The target was a DUF5615 domain-containing protein from Halobacteria: MRLLADENCRPAHVSALGSAGHDVKRVGALLEKGASDGAVLAAGRDTGRIVVTYDRKDFAGVTDHVGVFIADEGMAPRDVRRTVERVDRAYPSLDDVVEFLADWH

The starting antibody Fv, with its heavy (H:) and light (L:) chains each numbered sequentially, was: VH: QVQLVQSGAEVKKPGASVKVSCKASGYKLIDHPLNWMRQAPGQGLEWMGWINPYTGEITYADKFQGRVTFTLDTSISTAYMELSRLRSDDTAVYYCARSVHILRLLIANKWGQGTLVTVSS VL: DVVMTQSPLSLPVTLGQPASISCRSSQSLLNSRGINVLHWYLQKPGQSPQLLIYLASVRLWGVPDRFSGSGSGTDFTLKISRVEAEDVGVYYCMQGYETPYTFGQGTKLEIK

All structures and binding outcomes here were predicted by computation, and none was measured.

The first mutant changed W to S at position L:61, in CDR-L2. The starting design could not be placed reliably on the target, so the tryptophan had no known partners. Predicted binding was essentially unchanged, placement remained uncertain, and the starting design stayed as the parent sequence.

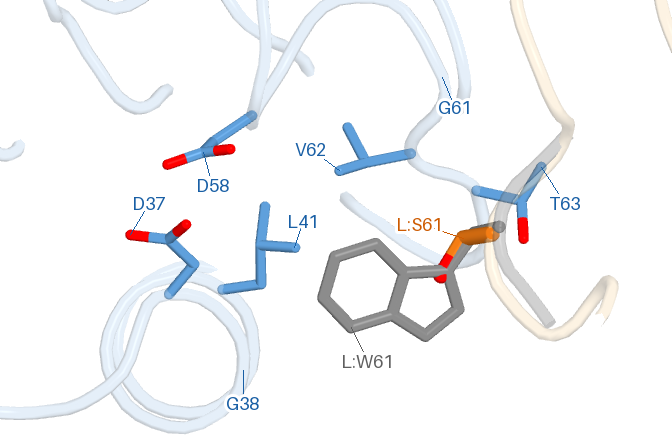
W to S at L:61, with the old side chain gray, the new one orange, and target residues including G38, G61 and V62 blue. Each close-up shows one of several predicted models, with close polar atoms joined by dashes; some don't hold up in repeat predictions, and the text doesn't count them.

The next mutant changed Y to R at both H:54, in CDR-H2, and L:54, in the framework. Neither tyrosine had defined contacts. Predicted binding was reduced, and the pair was dropped. Two aromatic rings had become positive charges, but no dependable model showed whether that mattered.

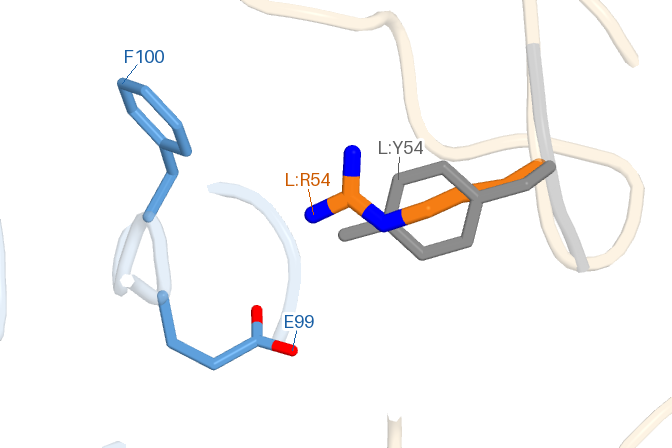
Y to R at L:54 with target E99 and F100, the old binder overlaid on the new pose.

Y to V at position H:54 was then paired with H to I at position H:101, in CDR-H3, again replacing residues with unknown partners. This mutant was predicted to bind more weakly and was set aside. Its position on the target was too uncertain to suggest why.

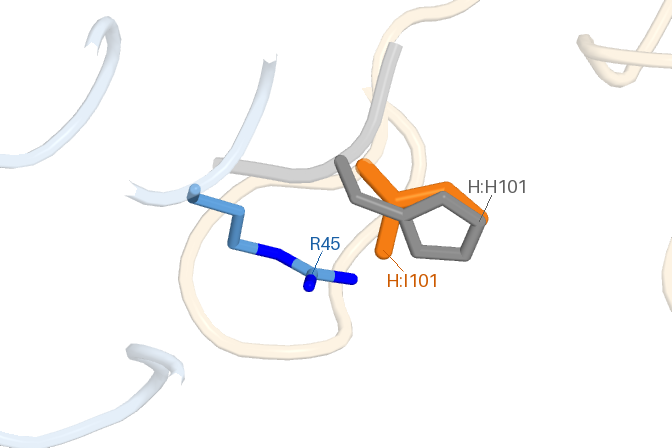
H to I at H:101 with target R45, the old binder overlaid on the new pose.

Another mutant combined I to R at position H:102 with W to L at position L:61. No contacts could be assigned to either original residue. The modelled interaction got weaker, with no trustworthy structure to explain it, and the parent sequence was retained.

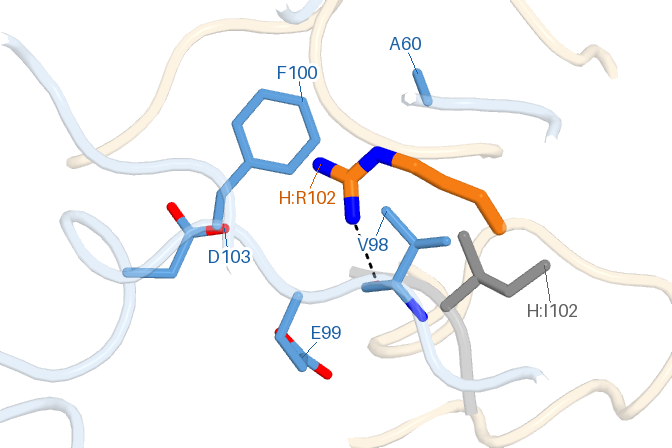
I to R at H:102, with target A60, V98, E99, F100 and D103.

The same two sites, their partners still unknown, next received I to W at position H:102 and W to H at position L:61. Predicted binding was weaker, so neither was kept. The binding mode again went unresolved.

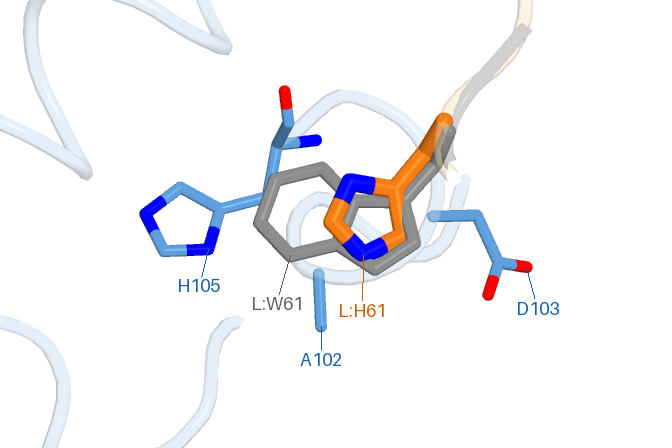
W to H at L:61 with target A102, D103 and H105, the old binder overlaid on the new pose.

A single mutation followed, L to F at position H:103 in CDR-H3, where the leucine had no established contacts. Predicted binding was greatly improved, and this mutant became the parent sequence. The antibody now had a well-defined position, with H:F103 lying against target A60, I70, V98, E99 and F100 and hydrogen bonding to V98, backbone to backbone. The larger, flat ring probably filled this mostly hydrophobic patch better than leucine, holding the loop alongside the target's strand.

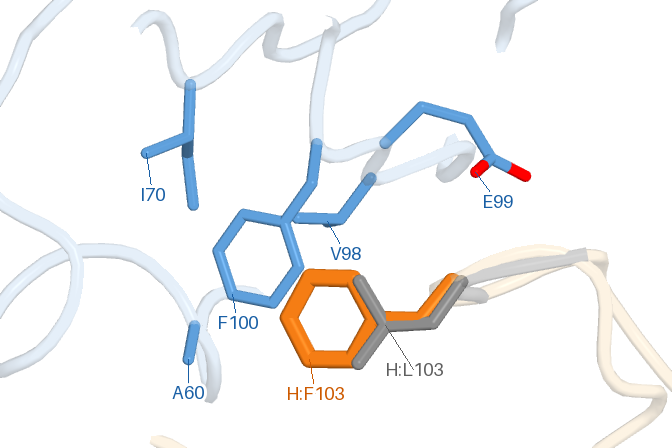
L to F at H:103, with target A60, I70, V98, E99 and F100.

Next came R to H at position H:98 with L to S at position L:60. The arginine had formed a salt bridge with target D96, and the leucine had rested against target T63. The modelled interface deteriorated sharply, and both mutations were discarded. The antibody could no longer be placed with confidence. Histidine, shorter and mostly neutral, probably could not sustain the salt bridge, while serine offered little packing surface. Either loss could have been responsible.

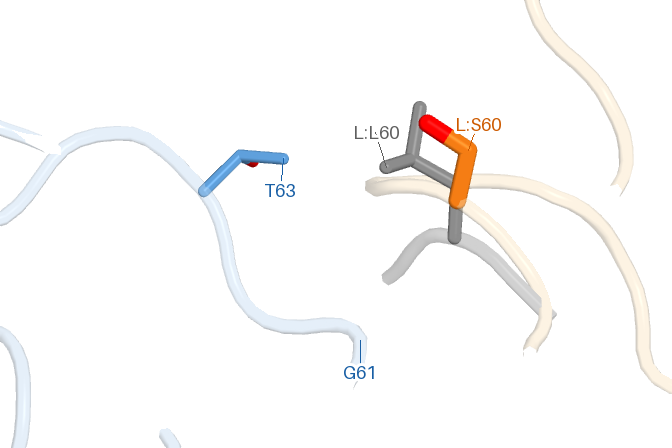
L to S at L:60 with target G61 and T63, the mutant overlaid on the earlier pose.

In CDR-H1, D to E at position H:31 was combined with H to G at position H:32. The aspartate had touched target S93, and the histidine had hydrogen bonded to the backbone of target D95. Predicted binding was much weaker, so the parent sequence stood. No reliable pose remained. Glycine removed a hydrogen-bonding side chain and may have loosened the loop, although the longer glutamate could also have contributed.

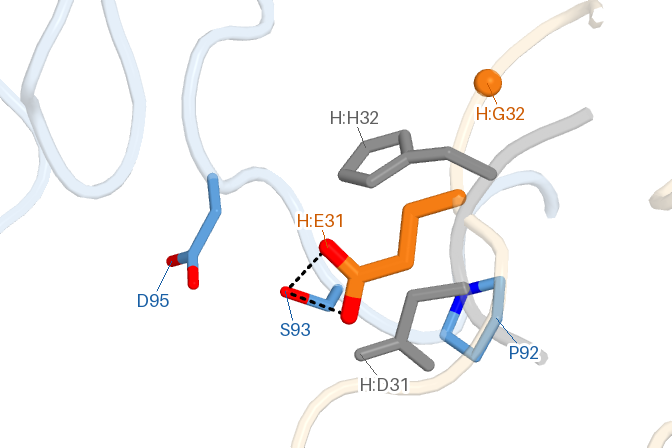
D to E at H:31 and H to G at H:32, with target P92, S93 and D95.

The following mutant carried I to V at position H:102 and Y to W at position L:54. The isoleucine had packed against target V98, while the tyrosine had touched target G61 and hydrogen bonded to the backbone of target A60. The mutant was predicted to bind more tightly and became the parent sequence. L:W54 kept both interactions and added packing against A60, whereas H:V102 only grazed target A60, V98 and E99. The broader ring plausibly covered the small alanine and glycine better, but this comparison could not separate the mutations.

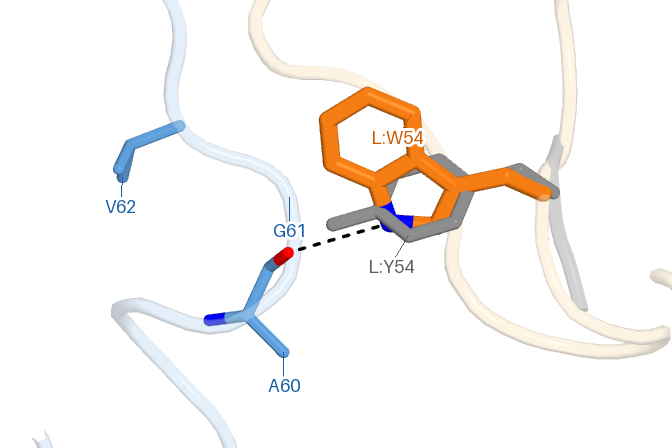
Y to W at L:54, with target A60, G61 and V62.

R to S at position H:104 was tested alone. The arginine had hydrogen bonded through its backbone to target E99, bonded to the backbone of target D103, and leaned on target W104. Predicted binding was reduced, and arginine stayed. Serine kept the backbone bond and gained a side-chain bond to E99, but lost D103 and W104. It was apparently too short to reach that helix.

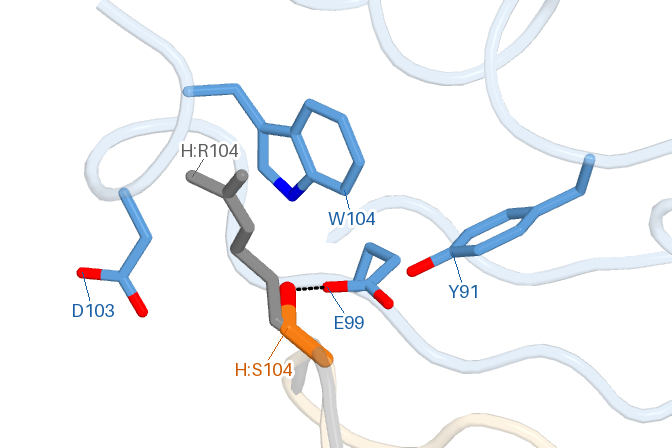
R to S at H:104, with target Y91, E99, D103 and W104.

H to L at position H:101 was then joined by V to I at position H:102. The histidine had nestled against target Y91 and V97 and shared a backbone hydrogen bond with target V98, while the valine had made only glancing contacts. The modelled interaction got far weaker, and the mutant was dropped. Its placement had become uncertain. Because H:I102 had been compatible with a defined pose earlier, losing the flat, polar histidine ring was the likelier cause.

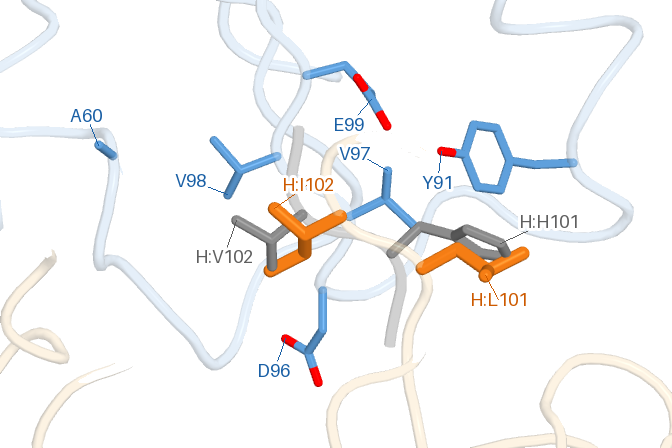
H to L at H:101 and V to I at H:102, with target residues including Y91, V97 and V98.

Another pairing was D to L at position H:31 with W to H at position L:61. The aspartate had contacted target S93. The tryptophan had covered target G38 and V62, its backbone hydrogen bonded to that of target G61. Predicted binding was weaker, and the parent sequence was kept. H:L31 touched target P92 as well as S93, but L:H61 retained only the backbone bond, and H:H32 lost its bond to target D95. The smaller ring, a disturbed CDR-H1, or both may have outweighed the added contact.

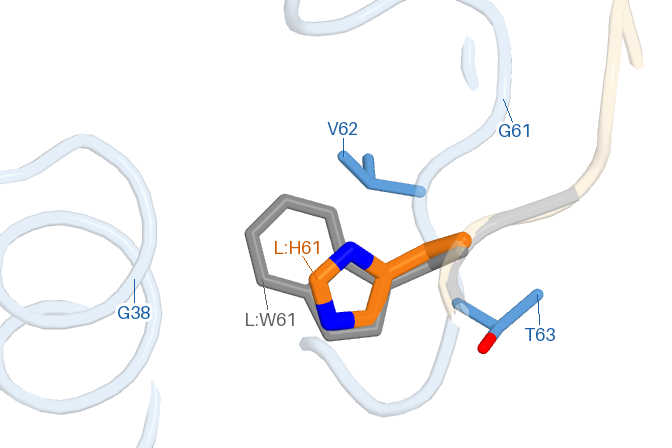
W to H at L:61, with target G38, G61, V62 and T63.

R to K at position H:104 revisited the arginine that engaged target E99, D103 and W104. Predicted binding was about the same, and the parent sequence kept arginine. Lysine preserved the hydrogen bonds and packed against both D103 and W104. Alongside the serine result, this suggested that either long, positively charged side chain could serve here.

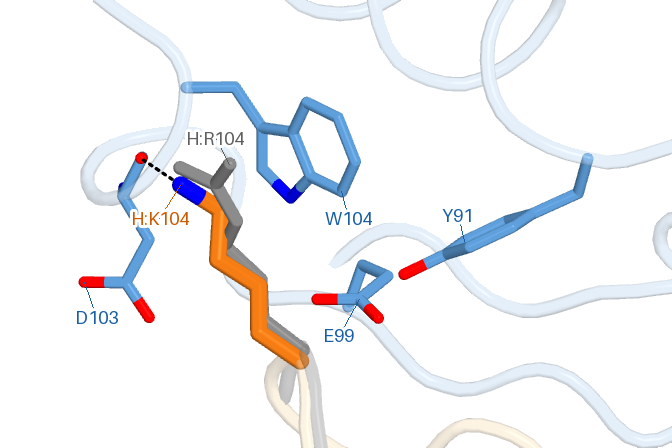
R to K at H:104, with target Y91, E99, D103 and W104.

R to S at position H:104 was also combined with W to Y at position L:54. The arginine had reached target E99, D103 and W104, and the tryptophan had lain over target A60 and G61. Predicted binding was greatly reduced, and neither mutation was kept. Serine again bonded only to E99, while tyrosine kept the hydrogen bond to A60 but lost the packing there. The drop exceeded that for serine alone, supporting a contribution from the larger ring at L:54.

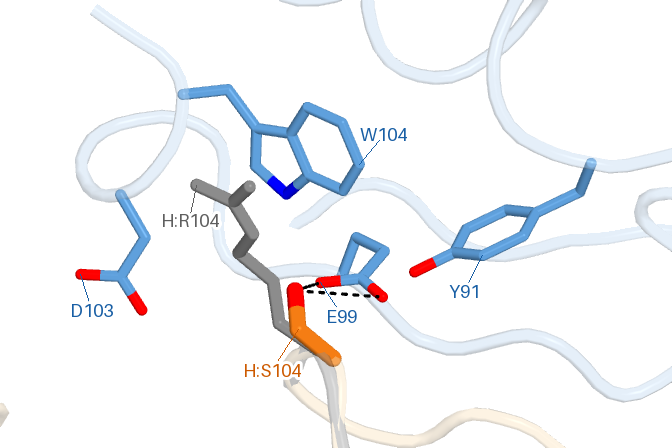
R to S at H:104 in the double mutant, with target Y91, E99, D103 and W104.

Y to W at position H:54 was tried with I to Y at position L:35, in CDR-L1. The tyrosine had rested on target P92, and the isoleucine had made no consistent contact. The modelled interface improved, and both mutations were adopted. H:W54 stayed on P92, while L:Y35 packed against target D103 and hydrogen bonded to it. Elsewhere, H:V102 settled against target V98, L:R33 lost its salt bridge to D103, and L:W54 lost its packing on target A60. The new tyrosine contacts may have helped offset those losses, though neither mutation was tested alone.

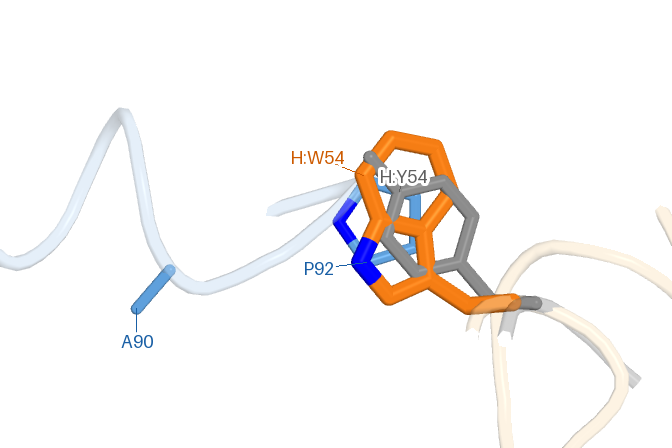
Y to W at H:54, with target A90 and P92.

The best design overall carried H:W54, H:V102, H:F103, L:Y35 and L:W54. It had a confidently modelled interface and was predicted to bind far more tightly than the start: VH: QVQLVQSGAEVKKPGASVKVSCKASGYKLIDHPLNWMRQAPGQGLEWMGWINPWTGEITYADKFQGRVTFTLDTSISTAYMELSRLRSDDTAVYYCARSVHVFRLLIANKWGQGTLVTVSS VL: DVVMTQSPLSLPVTLGQPASISCRSSQSLLNSRGYNVLHWYLQKPGQSPQLLIWLASVRLWGVPDRFSGSGSGTDFTLKISRVEAEDVGVYYCMQGYETPYTFGQGTKLEIK

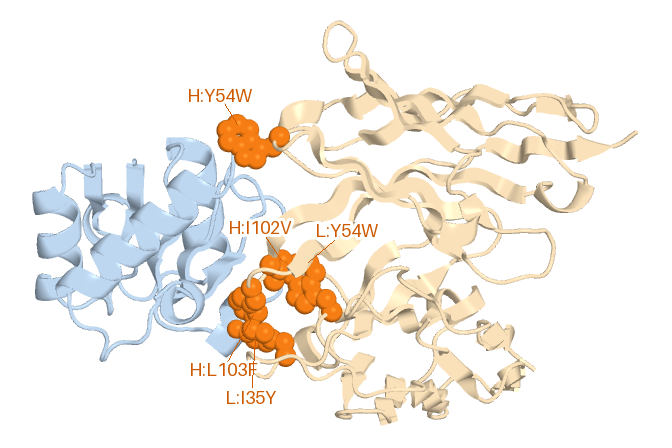
The whole final complex, with the target pale blue, the binder pale orange, and side chains that differ from the start as orange spheres.

The predictions favored a CDR-H3 paired with the target's strand at V98, through the backbones of H:H101 and H:F103. The clearest preference was for phenylalanine over leucine at H:103, on the hydrophobic patch around target I70 and F100. Beside it, H:104 did best with a long, basic side chain that reached target D103 and W104. Around this core, the favored design placed tryptophans at L:54 and L:61 against the target's A60 to V62 stretch, another at H:54 on target P92, and a hydrogen-bonding tyrosine at L:35 facing target D103.

The predictions argued against shortening H:104 to serine. They also disfavored disturbing the H:R98 salt bridge to target D96, the histidines at H:32 and H:101, or the bulky packing at L:54, L:60 and L:61, although that evidence came from paired mutations and was less certain for any single position.